# Supplementary Note: Stepwise Redesign of a Minibinder against an EndoU Nuclease Domain

The target was a bacterial EndoU nuclease domain-containing protein from Lachnospiraceae, possibly one domain of a longer chain. The binder was a 67-residue helical minibinder. Every structure, contact and binding outcome described here was computed by a structure prediction model, and none was measured.

Target sequence: MLETSYGKSTLNSLKNTENFTDSAIEHIFEGQVNARGKAVGYHYKGIEGTSGNVIPGTESSVNNIGVYKAQVEVNGIPKTANGGFSTFYSKNLSPQQVVDAINEAYSNCELKLGTRNTYQGVANNGMKIDMFLDQSGKIISAFPEE

Starting binder sequence: MSAELRAIKARARRRLAEYFGPDLETSPPARAVYRFIEENDDPRDLYEALDYIDGNTLALFLAREFY

Predicted complex (target, then binder):
């Protein structure tokens, strides 16, 4: 499948990020290596040169709105949480459209029953997005639900 | 397992159960933290997890460790 590719400088030009914590864009679009040396985050594939990469051959089929899951690594370090999987926004969305969808879900999000700390909202296209928020209500991480 | 390590894990499990209540056994975030407590033998990591639970900032821990 031919996919649109974006340069890494796209991350520096994203608009409407005031509801995100300082590290959330990096977390979502590149992933991070945490204090225990483990990979975490990385929920969008399509930007070249990111620290995060999908491990080849691990992508699931996409659902009706293009959401899928795949095993990930960050700077060559594999994620081990959740079986190594992250859930991914549709390849048909640009990075700015992902940010816009997260803001749409954020505007209607509610505490997800049974979690005590996970918020879920719905973007205009019907995509459910799970979020962790800091104590001021800013987005720490946001990832699509399958 | 040392007595100190055993005591830290017991305390962390108890505090986690108090935080999640009836959702402890079914919530994926709860199960992730529970597994972290069970599988991690570094007291510093366990005290760190306790600090997030006691400080009511577990969402940050979840994002930085699992999501």

In the starting model, the binder's last helix and C-terminal residue supplied most of the interface. Ala59, Leu62 and Ala63 lay against target Phe132, with Leu60 and Ala63 on target Ile140. The backbone of Arg64 hydrogen-bonded to target Asn34, and Glu65 reached both Asn34 and target Arg36. Phe66 rested on target Ala81, while Tyr67 sat between target Phe132 and Phe143. Elsewhere, binder Asp45 and Glu48 formed salt bridges with target Arg36, binder Phe36 packed against that same arginine, and Tyr19 and Phe20 covered target Arg116. Each round below altered the incumbent, meaning the best design so far.

## Round 1: p.Ala59Ser

Ala59, on the last helix, placed its small methyl group against target Phe132. The change to serine added a hydroxyl at nearly the same size.

Relative to the incumbent, binding was predicted to deteriorate, and the starting design was kept. Ser59 still touched Phe132, so the contact survived. A polar group facing an aromatic ring probably suited this spot less well than a plain methyl.

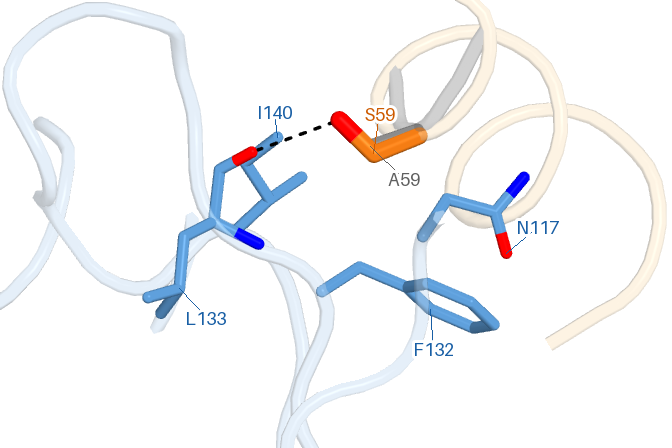
p.Ala59Ser on the binder, with the old side chain in gray, the new one in orange and target residues Asn117, Phe132, Leu133 and Ile140 in blue. In every panel, a dashed line is a polar contact in that particular model; the discussion ignores those that don't recur across predictions.

## Round 2: p.Phe66Ile

Phe66, near the C-terminus, packed on target Ala81 while its backbone hydrogen-bonded to target Lys79 and Asn82. Isoleucine kept the side chain greasy but removed the ring.

The variant's engagement with the target likely faded, and the incumbent stood. Ile66 kept Ala81 and the Lys79 bond but lost the one to Asn82. Binder Tyr67 gained a backbone bond to target Gly41, while Thr57 and Ala63 lost contacts with Gln135 and Phe132. The branched side chain probably filled the site less well than the flat ring.

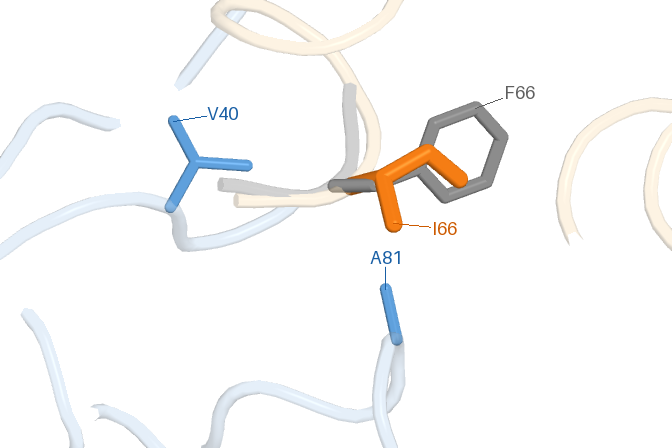
p.Phe66Ile on the binder, shown with target residues Val40 and Ala81.

## Round 3: p.Phe36His

Binder Phe36, on the third helix, laid its ring against the side chain of target Arg36. Histidine is also aromatic, but smaller and more polar.

The variant was built from the incumbent; toward the target, it was predicted to be much the weaker binder, and it was dropped. The model no longer placed the complex with confidence, so no new contacts can be read. Histidine probably offered the arginine a poorer apolar surface, and any positive charge on it would have been unwelcome there.

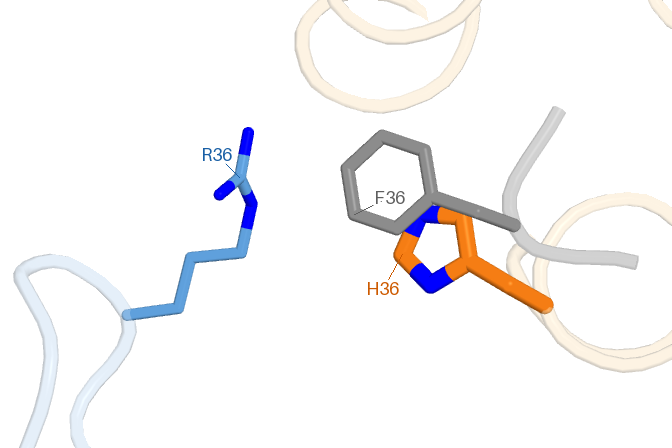
p.Phe36His on the binder, shown with target residue Arg36.

## Round 4: p.Glu65Val

Glu65, on the last helix, hydrogen-bonded to target Asn34 and both packed against and formed a salt bridge with target Arg36. Valine is uncharged and cannot do the polar part of that work.

With p.Glu65Val, the association of this binder with the target seemed, in the prediction, to deteriorate severely. The incumbent was retained. The binding pose became uncertain, probably because Arg36 and Asn34 had lost an acidic, hydrogen-bonding partner.

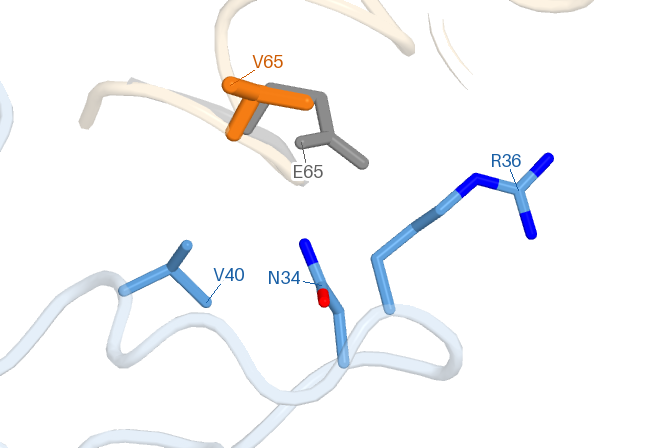
p.Glu65Val on the binder, shown with target residues Asn34, Arg36 and Val40.

## Round 5: p.Arg64Lys

Arg64 met the target through its backbone, which hydrogen-bonded to Asn34. The change to lysine preserved the positive charge.

p.Arg64Lys in the binder was expected to lower affinity for the target, so arginine stayed. The Asn34 bond persisted, and Tyr67 gained a backbone bond to Gly41, but Ala63 lost Phe132 and Phe66 lost its bond to Lys79. Lys64 also came near target Arg36, where like charges may repel. Since arginine carries the same charge, this is only a partial explanation.

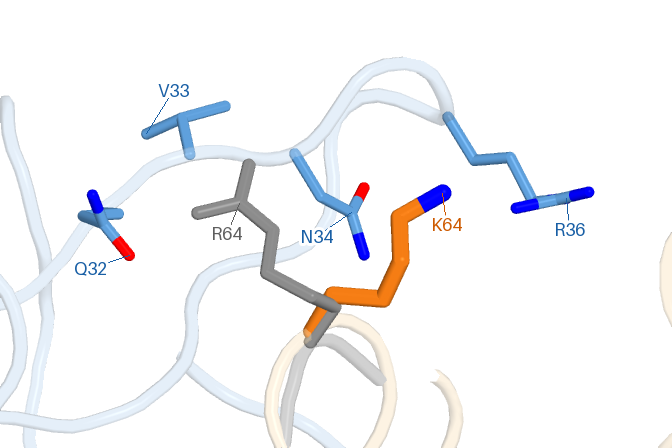
p.Arg64Lys on the binder, shown with target residues Gln32, Val33, Asn34 and Arg36.

## Round 6: p.Gly21Trp

Gly21 sat in the loop after the first helix and had no steady contact with the target. Tryptophan replaced the smallest residue with the largest.

Relative to the incumbent, binding was predicted to deteriorate, and the glycine was kept. Trp21 found no steady target contact either, so the contacts do not explain the loss. A bulky side chain may simply have fitted this loop poorly.

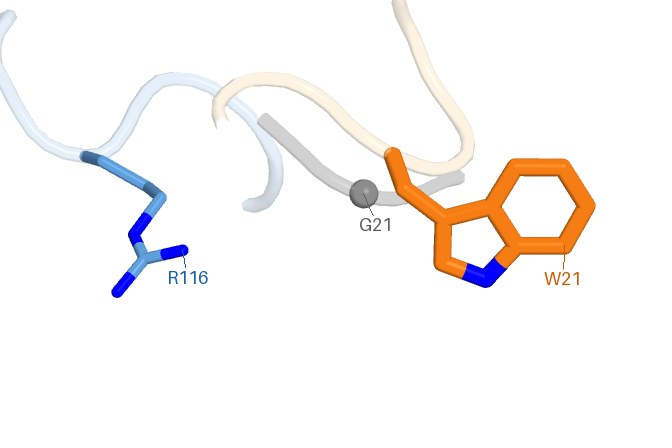
p.Gly21Trp on the binder, shown with target residue Arg116.

## Round 7: p.Phe20Ile and p.Ala59Ile

Two changes were made together. Phe20, on the first helix, packed on target Arg116, and Ala59 lay against target Phe132. Both became isoleucine, which removed a ring at one site and added bulk at the other.

The double variant's engagement with the target likely faded, and by a wide margin; neither change was carried forward. No reliable pose remained. Crowding at 59 and the missing ring at 20 are both plausible causes, but the pair cannot be separated.

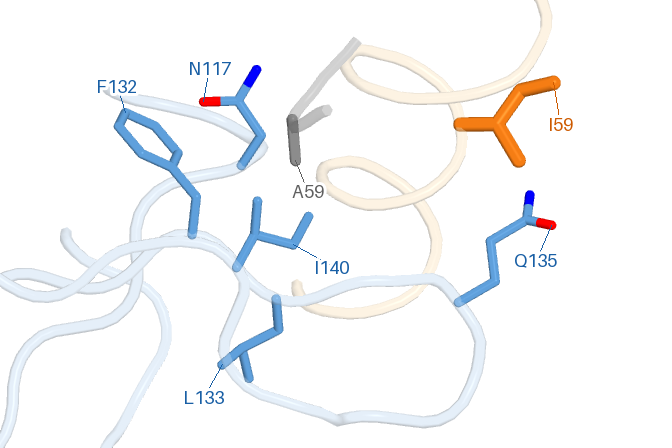
p.Ala59Ile laid onto the earlier design's pose, shown with target residues Asn117, Phe132, Leu133, Gln135 and Ile140.

## Round 8: p.Leu62Glu

Leu62, on the last helix, packed on target Phe132. Glutamate put a negative charge in place of that greasy side chain.

The variant was built from the incumbent; toward the target, it was predicted to be far the weaker binder, and leucine was retained. The modelled pose was lost. Burying a charge against an aromatic ring, with no partner evident, was probably costly.

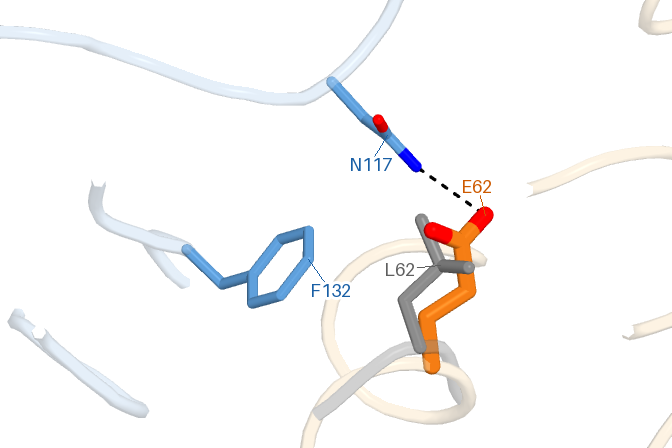
p.Leu62Glu on the binder, shown with target residues Asn117 and Phe132.

## Round 9: p.Leu60Gly

Leu60 packed on target Ile140. Glycine removed its side chain altogether.

With p.Leu60Gly, the association of this binder with the target seemed, by prediction, to deteriorate greatly, leaving the incumbent in place. The model could not settle on a pose. The likely reason is the loss of the apolar side chain that had covered Ile140, though glycine may also have loosened the helix.

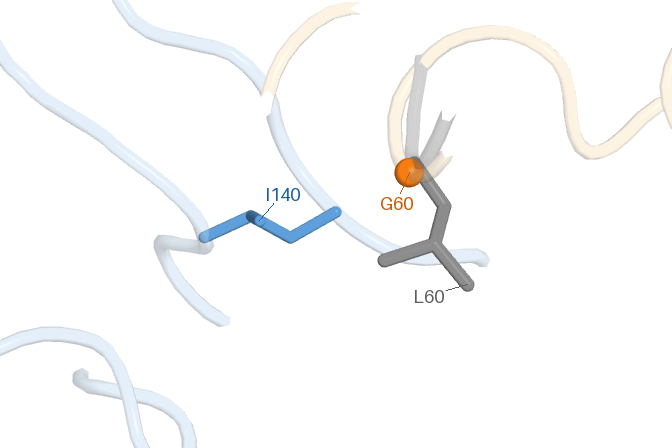
p.Leu60Gly on the binder, shown with target residue Ile140.

## Round 10: p.Glu65Asp

This change returned to Glu65, the partner of target Asn34 and Arg36. Aspartate kept the negative charge on a shorter side chain.

p.Glu65Asp in the binder was expected to lower affinity for the target substantially, and glutamate stayed. Asp65 still hydrogen-bonded to Asn34 and formed the salt bridge with Arg36, but no longer packed on the arginine. Tyr67 gained a backbone bond to Gly41 as Phe66 lost its bond to Lys79. The shorter acid probably could not reach Arg36 as comfortably.

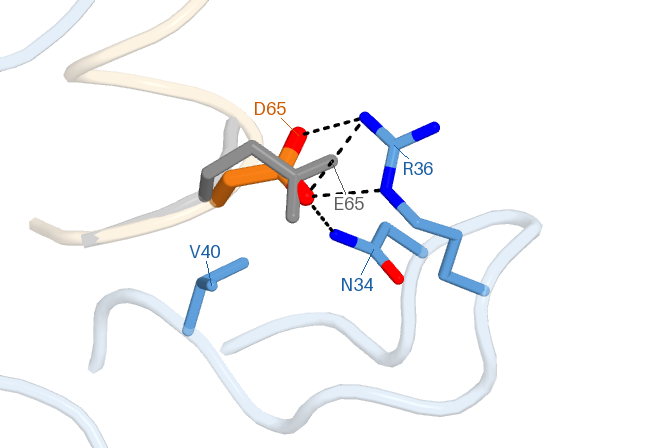
p.Glu65Asp on the binder, shown with target residues Asn34, Arg36 and Val40.

## Round 11: p.Tyr19Phe and p.Phe20Tyr

These two changes on the first helix swapped neighboring aromatics, moving the hydroxyl from position 19 to position 20. Both original residues packed on target Arg116.

Relative to the incumbent, binding was predicted to improve, and the pair was carried forward. Both rings stayed on Arg116. Phe19 gained a backbone hydrogen bond to Arg116, and Tyr20 gained a hydrogen bond to target Asn117, though Glu65 no longer packed on Arg36. A hydroxyl near Asn117 probably helped, but the two changes were not tested apart.

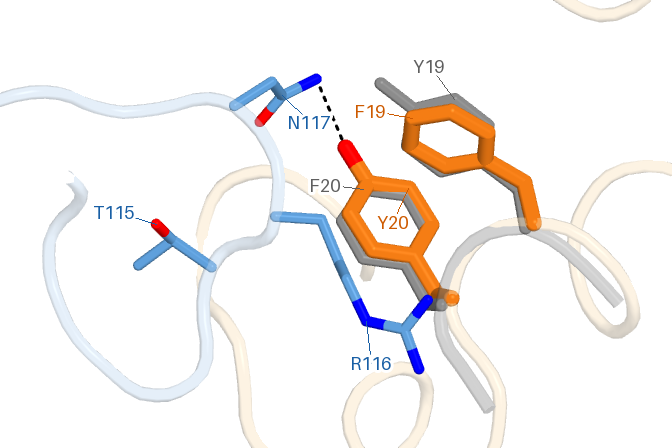
p.Tyr19Phe and p.Phe20Tyr on the binder, shown with target residues Thr115, Arg116 and Asn117.

## Round 12: p.Gly21Asn

In the new incumbent, Gly21 made only marginal contact with target Arg116. Asparagine introduced a polar side chain into the loop.

The variant's engagement with the target likely faded, so glycine remained. Asn21 held no steady target contact, and Asp23 lost its packing on target Gly114. Leu62 gained contact with Asn117, and Glu65 again packed on Arg36, yet these gains evidently did not compensate. The loop may favor glycine's small size and flexibility.

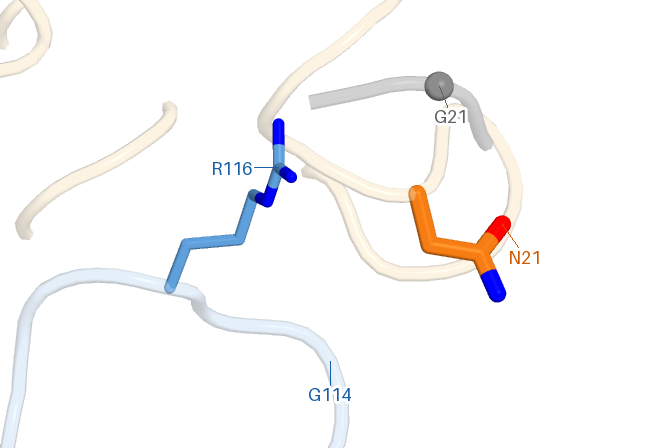
p.Gly21Asn on the binder, shown with target residues Gly114 and Arg116.

## Round 13: p.Phe66Met and p.Tyr67Leu

Two changes replaced both C-terminal aromatics. Phe66 packed on target Ala81, with backbone bonds to Lys79 and Asn82. Tyr67 packed on target Phe132 and Phe143, with backbone bonds to His27, His43 and Ser141.

The double variant was built from the incumbent; toward the target, it was predicted to be much the weaker binder, and both aromatics were kept. No dependable pose emerged. Losing two rings from a partly aromatic site probably hurt, though this round cannot divide the blame.

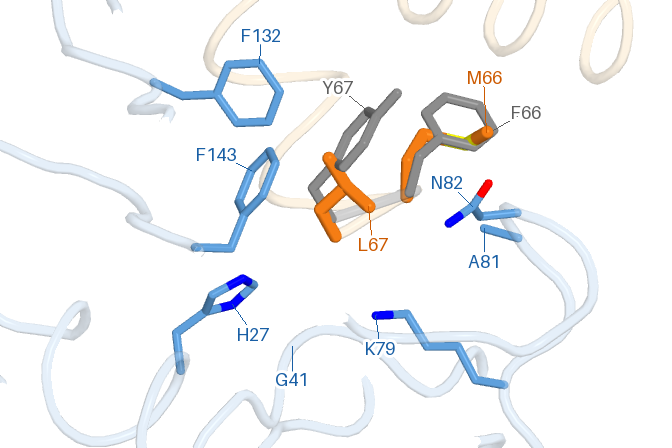
p.Phe66Met and p.Tyr67Leu on the binder, shown with target residues His27, Gly41, Lys79, Ala81, Asn82, Phe132 and Phe143.

## Round 14: p.Ser27Asp

Ser27, in the loop before the third helix, only grazed target Gly114 and Thr115. Aspartate added a negative charge.

With p.Ser27Asp, the association of this binder with the target seemed, in the model, to improve, and the change was carried forward. Asp27 packed on Thr115. Tyr20 and Leu62 gained contact with Asn117 and Pro29 with Phe132, while Ala59 lost Phe132. An acid probably suited this polar stretch of the target, which includes the positively charged Arg116.

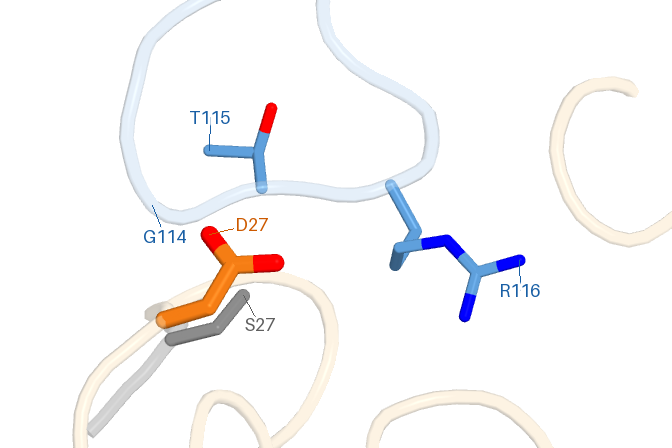
p.Ser27Asp on the binder, shown with target residues Gly114, Thr115 and Arg116.

## Round 15: p.Tyr20Phe and p.Asp27Glu

Two changes were combined. Tyr20 packed on target Arg116 and Asn117 and hydrogen-bonded to Asn117; phenylalanine removed its hydroxyl. Asp27 packed on target Thr115; glutamate lengthened the acid.

p.Tyr20Phe with p.Asp27Glu in the binder was expected to lower affinity for the target markedly, and the incumbent kept Tyr20 and Asp27. The pose lost its confidence. The missing hydroxyl probably mattered, but the longer acid may have contributed as much.

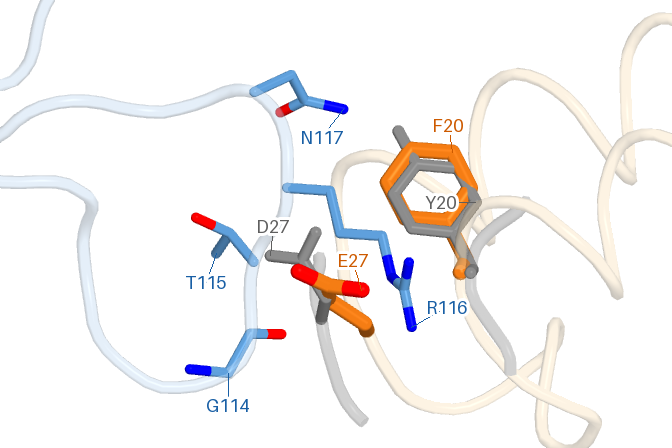
p.Tyr20Phe and p.Asp27Glu on the binder, shown with target residues Gly114, Thr115, Arg116 and Asn117.

## Round 16: p.Tyr67Met

Here Tyr67 was changed alone. Its ring packed on target Phe132 and Phe143, and its backbone bonded to His27, His43 and Ser141. Methionine is apolar and flexible, without a ring.

Relative to the incumbent, binding was predicted to deteriorate sharply, and tyrosine was retained. Again no trustworthy pose was found. Methionine probably could not replace an aromatic ring between two target phenylalanines.

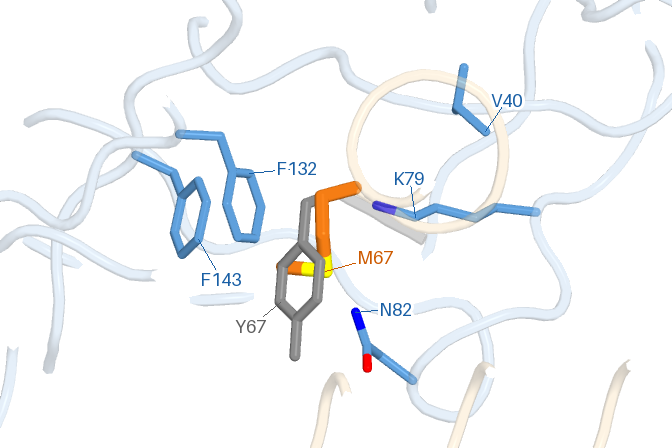
p.Tyr67Met on the binder, shown with target residues Val40, Lys79, Asn82, Phe132 and Phe143.

## Round 17: p.Ala32Lys

Ala32, on the third helix, had no steady target contact. Lysine gave the position a long, positively charged side chain.

The variant's engagement with the target likely intensified, and Lys32 joined the incumbent. It packed on and hydrogen-bonded to target Asn82. Gly55 gained a backbone bond to target Gln135 and Ala59 regained Phe132, while Asp45 lost its packing on Arg36 and Leu62 its contact with Asn117. The likely benefit was a long polar side chain reaching a polar residue that alanine could not.

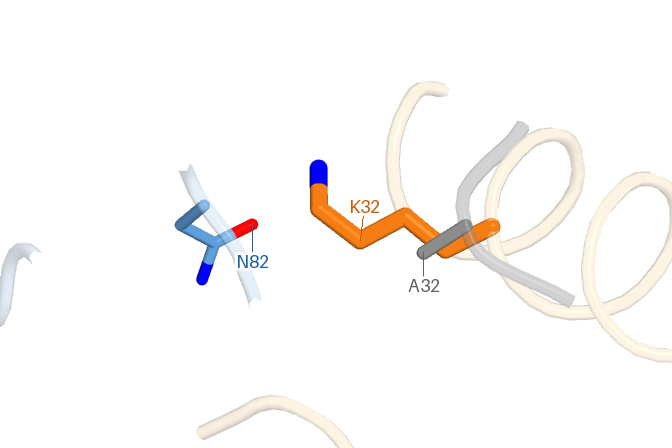
p.Ala32Lys on the binder, shown with target residue Asn82.

## Round 18: p.Ala59Leu

Ala59 again packed on target Phe132. Leucine stayed apolar but was considerably larger.

The variant was built from the incumbent; toward the target, it was predicted to be by far the weaker binder, and alanine was kept. Leu59 touched both Asn117 and Phe132, and Asp27 gained a hydrogen bond to the backbone of Arg116. Asp45 and Glu65 also packed on Arg36. However, Asp23 lost Gly114, Lys32 its packing on Asn82, and Gly55 its bond to Gln135. The extra bulk probably disturbed the surrounding fit.

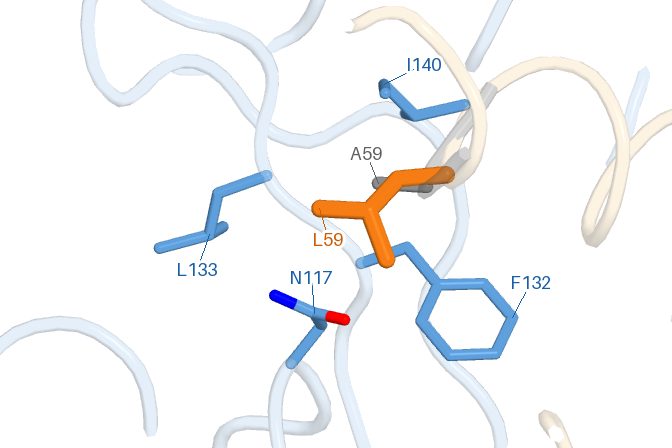
p.Ala59Leu on the binder, shown with target residues Asn117, Phe132, Leu133 and Ile140.

## Final design and lessons

The best design overall was the incumbent from Round 17, which carried p.Tyr19Phe, p.Phe20Tyr, p.Ser27Asp and p.Ala32Lys. It was predicted to bind far better than the starting design.

Final binder sequence: MSAELRAIKARARRRLAEFYGPDLETDPPARKVYRFIEENDDPRDLYEALDYIDGNTLALFLAREFY

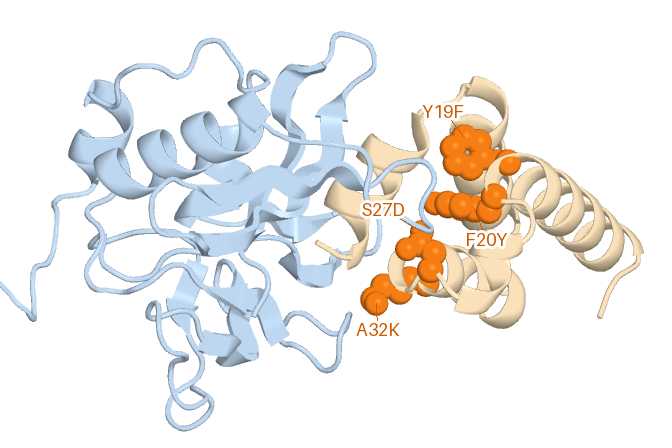
The whole final complex, with the target in pale blue, the binder in pale orange and the side chains that differ from the start as orange spheres.

For this target, the predictions favor a last helix that is apolar where it meets Phe132 and Ile140. Leucine suited positions 60 and 62, where glycine and glutamate respectively fared far worse. Position 59 called for something both small and apolar: serine was worse and leucine far worse, while isoleucine failed only in combination.

At the C-terminus, the predictions favor aromatics. Phe66 outdid isoleucine, and Tyr67 far outdid methionine. Target Arg36 wants acidic partners and an apolar ring: Glu65 was far better than valine or even aspartate, and binder Phe36 far better than histidine. Asp45 and Glu48 also paired with this arginine but were never varied. Arg64 was preferred to lysine, for reasons the contacts only partly explain.

Around Arg116 and Asn117, the favored arrangement was Phe19 with Tyr20, though their separate contributions remain unknown. Asp27 beside Thr115 and Lys32 reaching Asn82 each helped when introduced alone. The main things to avoid are a charge against Phe132, bulk at position 59, loss of the C-terminal rings, and replacement of Gly21, where both tryptophan and asparagine were worse.